Substitutions in a minibinder against an Acidothermus PAS fold-4 domain protein

Target, a PAS fold-4 domain protein from Acidothermus: MRTGSDATAFTMPGPAGHAPGSPGNPLDDPRPMSYLLIPLISRTAAELPPLREALRSWVTVVATAADPCLVLDRDGRIAGISTSAAALVDEEPAALVGRRLVGDVFAIVDFSAAAQPLGDRAHVPPTQALAGGVLSRGLIRIRRPDGTTATLDAISAPLHDSDGAIIGSLTFFAPVAGH

Starting minibinder: RRRRRRRRRREEEEEEEIERMFERMQRKNHRFQRRLRRLEKSPGSSQEDIEEFIRDFIRDMGRDKKEMFRKFRELLDNNPEGRRRFFFPLQRRR

Predicted complex (target, then binder):
């Protein structure tokens, strides 16, 4: 009577909720292989409802964008980043996804000659767009891994889900020559 | 003096132009994201349709940003005092 013990391992085809041929669970987006390199620490996979789905499309497009841009989630962590944006800090995108932009990936400094660290209290467009819900623009000065500084002109837009809630921000950068 | 007034007026006109560009970008951003939300709710839209729409938005906004930055750079080069005003936090609260 218990011929189904191996069948229980395959109750995955729980067909009702998935509908035959349901192309991947809408609550779970397994498609981007690069997400498998995001630290499994992102324990978010099982608990993230449709909100993650809406941000996924932005992340997918940003990952292949030619221009330097990135997507922050609501926690200010990099959800997606273009190769040219990652190059601003001499990294590959995979090394940056999941990390906080302010206080971690960007070593933000002030505009004084001493270029003093601002730390995670820096007030910059990517987090301003999250907090204020409006398009935000400003300069960001960073110390790069080789010790040099660079000035970035940033514009950030809040990103909304289908219900109008803010789910992240999208930022474009342009390096300012000579800084 | 007359030279200072002309320089000040020119600076004000350049700043106003940059602000108008930023306001246009804000309106465009609202329009694009509203259209995206409609597209996402459409039962007939594919993931590829959504990604293409986002790609077009990123390309278009990136183009607008480059143009605005070029004009902002010119303003800074002509008036070092203008550097404080390149932070736009004030005008978009509404």
């Amino acid at each position: 009577m218990r011929t189904g013990s191996d069948a229980t391992a395959f109750t995955m085809p729980g067909p009702a909720g998935h509908a035959p041929g349901s192309p991947g669970n809408p609550l779970d987006d397994p498609r981007p292989m690069s997400y498998l390199l995001i630290p499994l620490i992102s324990r978010t996979a099982a608990e993230l409802p449709p909100l993650r789905e809406a941000l996924r499309s932005w992340v997918t497009v940003v990952a292949t964008a030619a221009d330097p841009c990135l997507v922050l989630d609501r926690d200010g962590r990099i959800a997606g980043i273009s190769t040219s944006a990652a190059a601003l800090v001499d990294e590959e995108p995979a090394a940056l996804v999941g990390r906080r932009l302010v206080g971690d990936v960007f070593a933000i400094v002030d505009f004084s000659a001493a270029a003093q660290p601002l730390g995670d209290r820096a007030h910059v467009p990517p987090t301003q767009a999250l907090a204020g819900g409006v398009l935000s623009r400003g300069l960001i000065r960073i110390r790069r891994p080789d010790g040099t500084t660079a000035t970035l002109d940033a514009i950030s837009a809040p990103l909304h889900d289908s219900d109008g809630a803010i789910i992240g921000s999208l930022t474009f950068f342009a390096p300012v020559a000579g800084h | 003096r007359r030279r200072r007034r002309r320089r000040r007026r020119r600076e004000e006109e350049e700043e106003e132009e940059i602000e108008r560009m930023f306001e246009r970008m804000q309106r465009k951003n609202h329009r694009f994201q509203r259209r995206l939300r409609r597209l996402e709710k459409s039962p007939g839209s594919s993931q590829e349709d959504i990604e293409e729409f986002i790609r077009d938005f990123i390309r278009d906004m990136g183009r607008d940003k480059k143009e605005m930055f070029r004009k902002f750079r010119e303003l800074l080069d002509n008036n070092p005092e203008g550097r404080r005003r390149f932070f736009f936090p004030l005008q978009r609260r509404r």

All structures and effects on binding were computed, not measured by experiment.

Trial 1. The I54A/F88M variant was set against the starting design, and its predicted binding was far inferior. In binder helix 2, I54 had packed against target S57, W58 and V61, and alanine no longer reached S57. Loop position 88 only grazed the target with either side chain. Poorer filling of the hydrophobic patch at 54 was the likelier cause, though it was not tested alone.

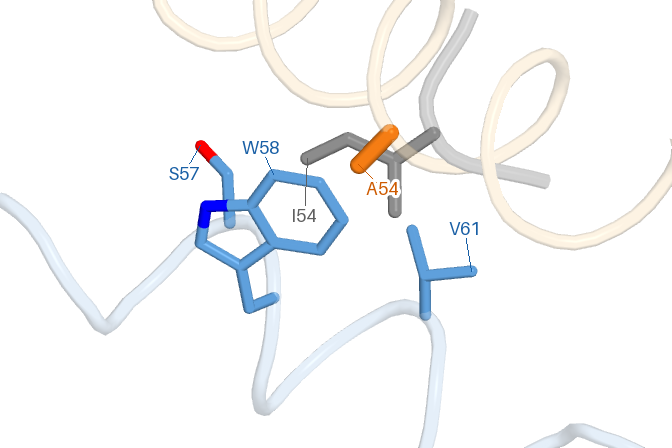
I54A near target S57, W58 and V61, with the old side chain gray, the new one orange and target residues blue. Throughout, dashed lines are the polar contacts of just the one model drawn; the description keeps to bonds found in a majority of the models.

Trial 2. Relative to the current lead, still the starting design, Q33S with I58D seemed to strongly disfavor complex formation in the model. Q33, in helix 1, had hydrogen-bonded to the backbone of target P158, and I58, in helix 2, had rested on target V61 and F172. The variant could not be placed reliably. Serine may have been too short, or aspartate too costly to bury.

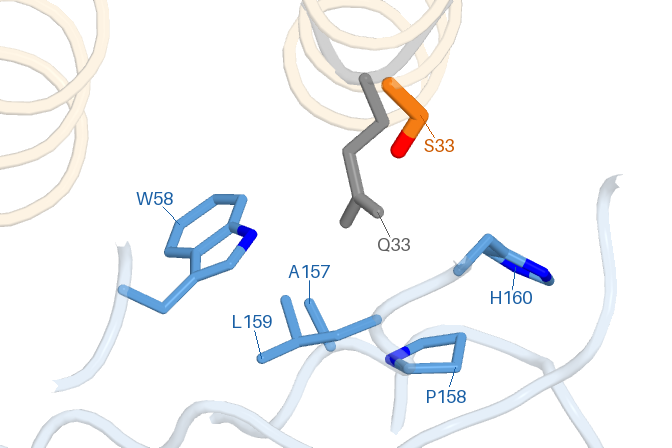
Q33S laid onto the earlier pose, near target W58, P158, L159 and H160.

Trial 3. Here R55I was examined, and predicted binding was greatly diminished. Both side chains at this helix 2 position lay against target V61, so the contacts did not explain the loss.

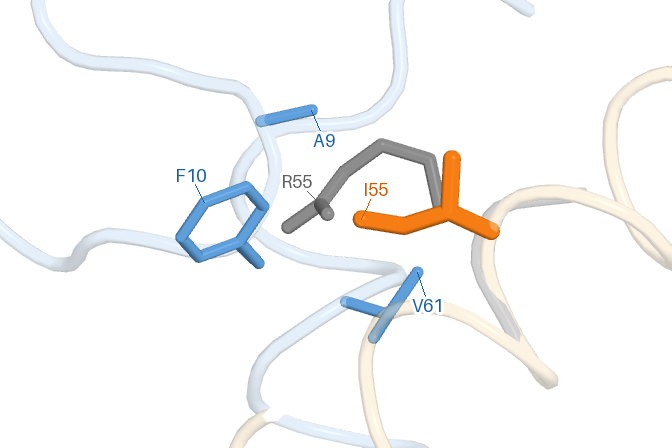
R55I near target A9, F10 and V61.

Trial 4. For the R37D variant, predicted binding deteriorated. R37, in helix 1, had packed against target loop residues D161 and S162. Aspartate kept only S162, the pose shifted, and binder K41 lost its hydrogen bond to the S162 backbone. A negative charge was probably unwelcome beside this acidic loop.

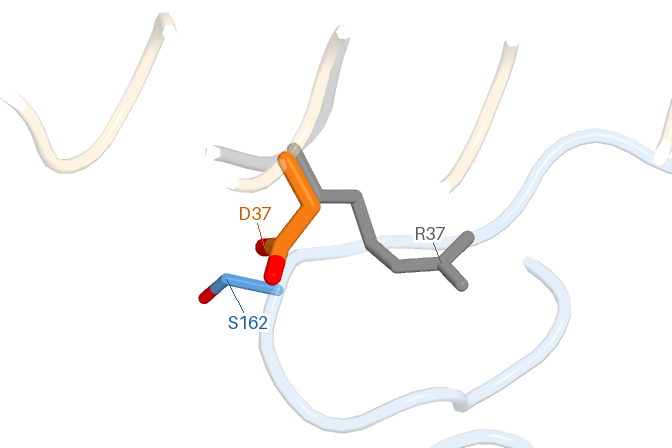
R37D beside target S162, with the old binder laid onto the new pose.

Trial 5. If M25F and I58W were made, the model suggested, binding would be severely compromised. M25, in helix 1, had packed against target I155, and I58 against target V61 and F172. No dependable pose emerged. Either larger ring could have overcrowded its site.

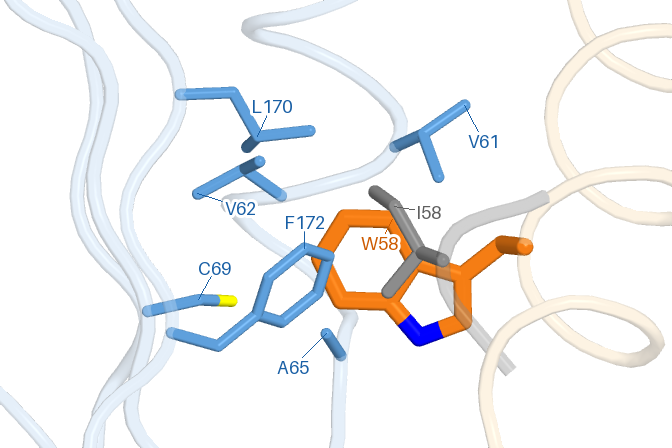
I58W among target V61, V62, A65, L170 and F172.

Trial 6. The F72Y/R92Q variant was compared with the current lead, and its predicted binding was indistinguishable. In helix 2, tyrosine only brushed target R137, where phenylalanine had packed. Loop residue R92 had skimmed target V134 and L135, and glutamine made no lasting contact. Neither interaction appeared essential.

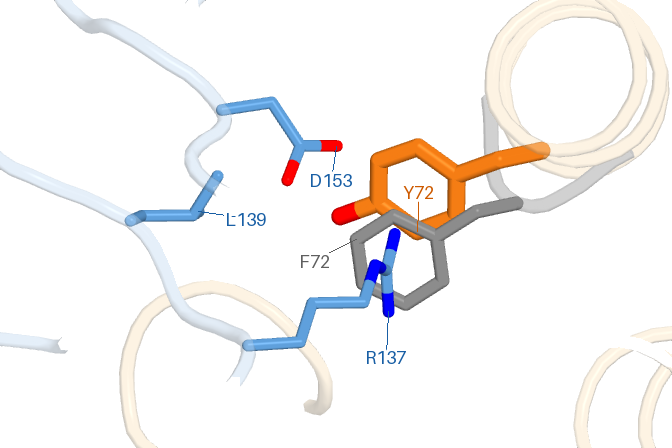
F72Y near target R137, L139 and D153.

Trial 7. Relative to the current lead, F88M with R92P seemed to leave modelled complex formation unaffected. Both loop positions gave up faint contacts, F88 with target R137 and R92 with target V134 and L135. This tolerance of F88M pointed to I54A as the damaging substitution in trial 1.

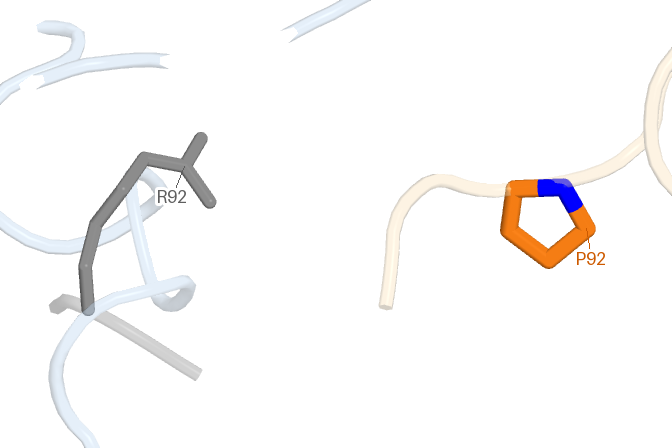
R92P, with the old binder laid onto the new pose and no target residue close enough to draw.

Trial 8. Here L36F was examined, and predicted binding was essentially unaffected. Leucine and phenylalanine both packed against target W58 from helix 1. The site apparently had room for a ring without rewarding it.

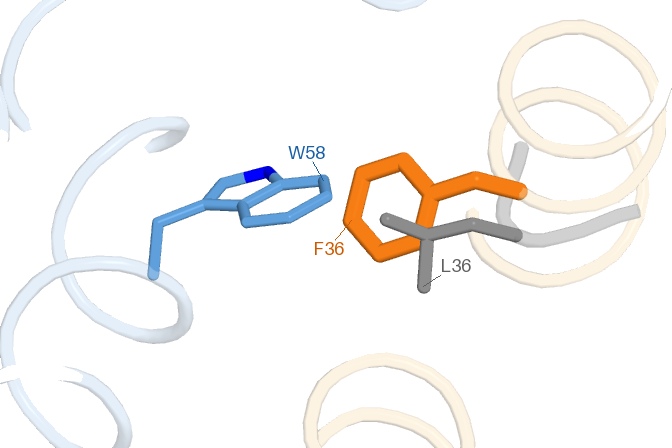
L36F beside target W58.

Trial 9. For the L36V/F69L variant, predicted binding deteriorated. Valine still touched target W58. In helix 2, F69 had met target D153 and V176, while leucine kept only D153. Binder K65 gained a salt bridge to target D153, evidently without making up the difference. Either smaller side chain could have loosened the packing.

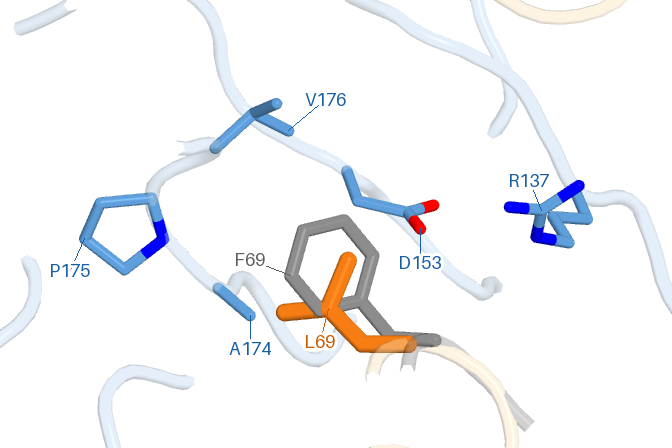
F69L near target D153, A174 and V176.

Trial 10. If K65Y were made, the model suggested, binding would be improved. K65, in helix 2, had hydrogen-bonded to the backbone of target D153 and packed against target I155, F172 and F173. Tyrosine kept these contacts, added hydrogen bonds to the D153 side chain and the A174 backbone, and packed against both residues. A ring tipped with a hydroxyl probably suited strands that offered both hydrophobic surface and polar partners. This variant became the current lead.

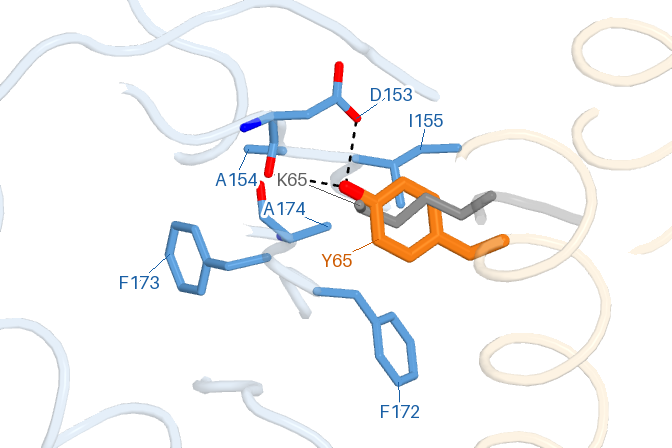
K65Y among target D153, I155, F172, F173 and A174.

Trial 11. The F69I/F87Y variant was set against the current lead, and its predicted binding was about equal. Isoleucine kept target D153 and A174 but lost V176. In helix 3, F87 had by now reached target F111, L139, T151, V176 and H179, of which tyrosine retained L139 and V176. The lost contacts seemed to contribute little.

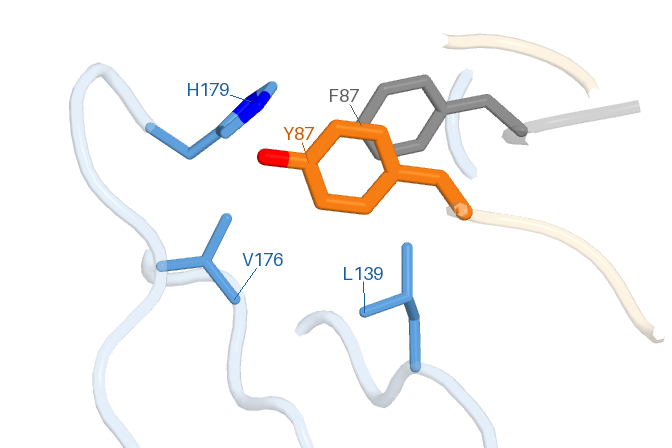
F87Y near target L139, V176 and H179, with the old binder laid onto the new pose.

Trial 12. Relative to the current lead, I58D with Q91H seemed to strongly disfavor modelled complex formation. I58 had packed against target W58, V61 and F172. Aspartate instead formed a salt bridge with target R56 in a different pose. Loop position 91 had no stable contact before or after, so placing a charge at the hydrophobic site was the probable cause, consistent with trial 2.

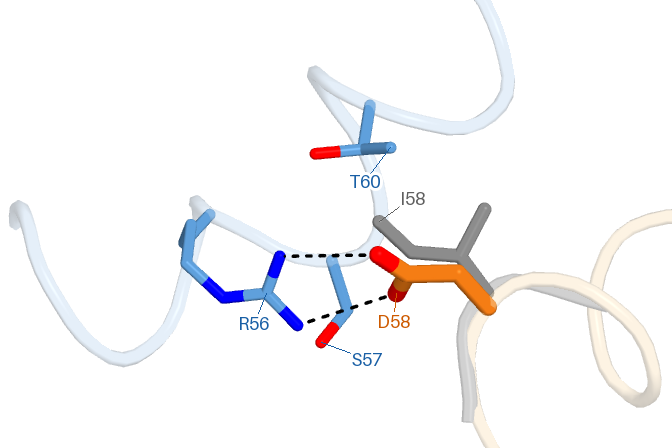
I58D near target R56, S57 and T60, with the old binder laid onto the new pose.

Trial 13. Here Q33Y was examined, and predicted binding was sharply diminished. Tyrosine kept the hydrogen bond to the backbone of target P158 and added packing against target W58, L159 and H160. However, the pose shifted, separating binder F22 from target I155, binder L36 from target W58 and binder R37 from target D161. The ring may have won its contacts by displacing helix 1.

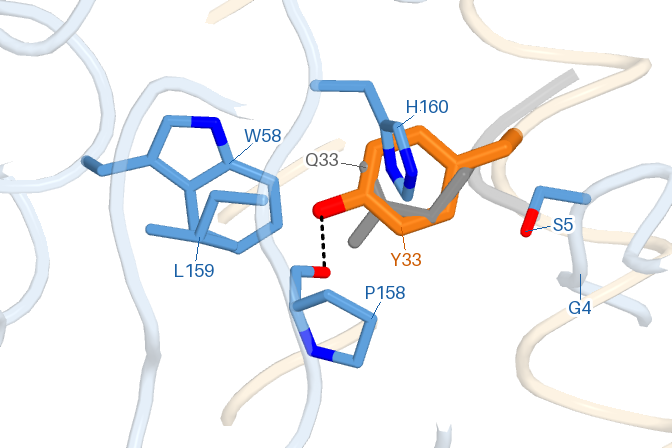
Q33Y near target W58, P158, L159 and H160.

Trial 14. For the Q26L variant, predicted binding deteriorated greatly. Q26, in helix 1, had packed against target L135, and with leucine the model found no trustworthy pose. That contact did not explain the result, since leucine might have seemed a natural partner.

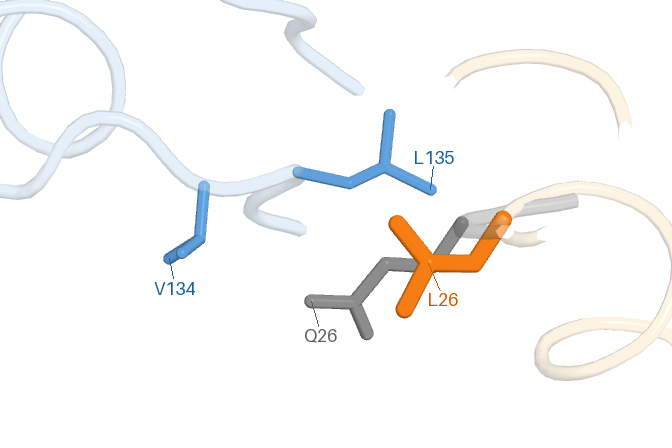
Q26L laid onto the earlier pose, near target V134 and L135.

Trial 15. If F87A were made, the model suggested, binding would be largely untouched. Alanine merely grazed target F111 and L139 and gave up the ring's contacts with target T151, V176 and H179. As in trial 11, this broad helix 3 contact appeared dispensable.

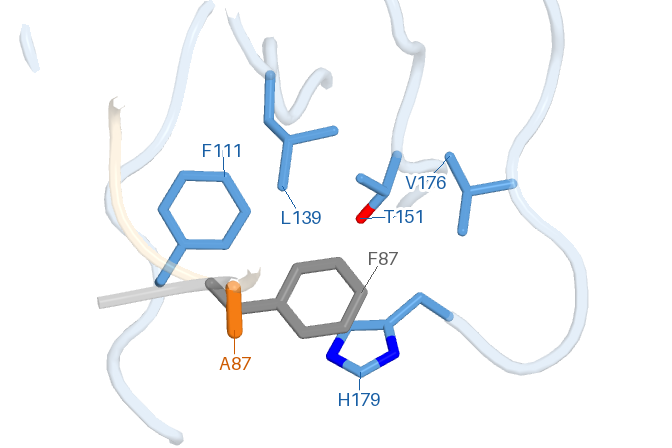
F87A near target F111, L139, T151, V176 and H179.

Trial 16. The K66R/R73Q variant was compared with the current lead, and its predicted binding was superior. In helix 2, arginine preserved the salt bridge from position 66 to target D67. R73 had made no persistent contact, whereas glutamine packed against target A177 and hydrogen-bonded to its backbone. That new contact was a plausible source of the gain, but neither substitution was tested alone. Both were carried into the current lead.

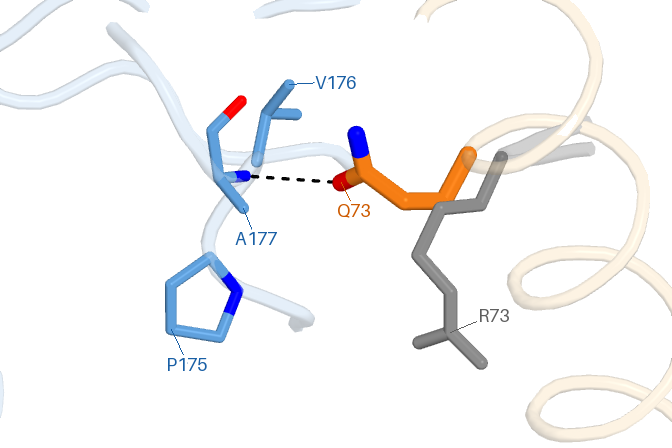
R73Q near target P175, V176 and A177.

Trial 17. Relative to the current lead, F69V seemed to leave modelled complex formation unaffected. Like isoleucine earlier, valine kept target D153 and A174 and lost V176. Binder Y65 exchanged its backbone hydrogen bond with target A174 for one with target A154. With Y65 present, position 69 apparently needed no ring, and the current lead was retained.

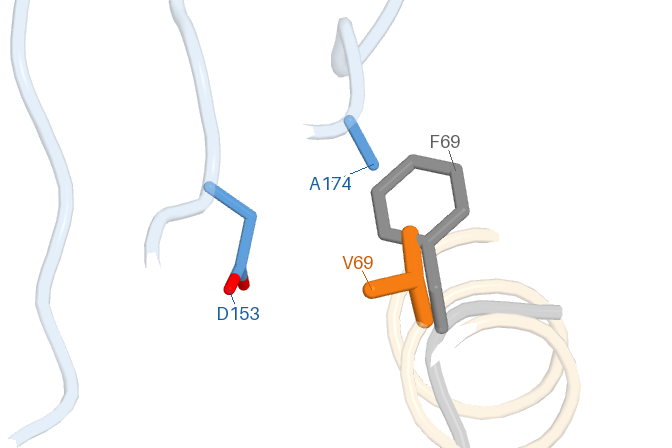
F69V near target D153 and A174, with the old binder laid onto the new pose.

The best design carried K65Y, K66R and R73Q. It had a confidently modelled interface and was predicted to bind far better than the starting design.

Final minibinder: RRRRRRRRRREEEEEEEIERMFERMQRKNHRFQRRLRRLEKSPGSSQEDIEEFIRDFIRDMGRDYREMFRKFQELLDNNPEGRRRFFFPLQRRR

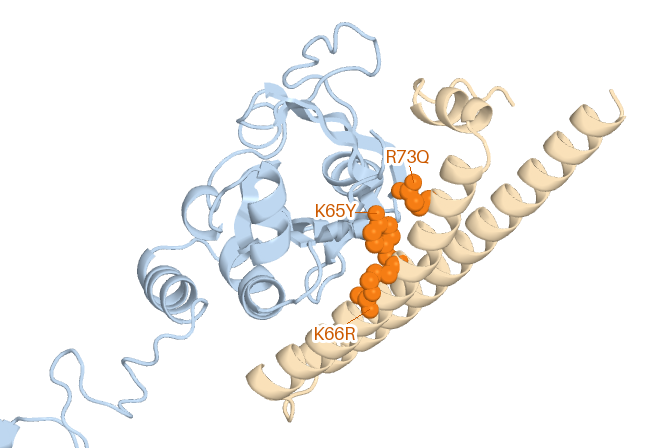
The final complex, with the target pale blue, the binder pale orange and the substituted side chains as orange spheres.

Against this target, the predictions favored hydrophobic packing along binder helix 2, supported by hydrogen bonds to the target backbone. Isoleucines at binder 54 and 58 covered the patch around target W58, V61 and F172. Alanine at 54 and aspartate or tryptophan at 58 appeared only in much poorer designs, though always with a second substitution. Tyrosine at binder 65, packing on the target strands and hydrogen-bonding to D153 and A174, gave the clearest single gain. Arginine at binder 66 and glutamine at 73, facing target D67 and A177, were favored as a pair.

The predictions also favored keeping binder Q26, Q33, R37 and R55. They argued against a bulky ring at 33, an acid at 37 beside target D161, and aliphatic replacements at 26 and 55. Binder 36 accepted leucine or phenylalanine against target W58, and 69 accepted smaller branched side chains alongside Y65. Binder positions 72, 87, 88 and 92 tolerated change but offered no predicted gain.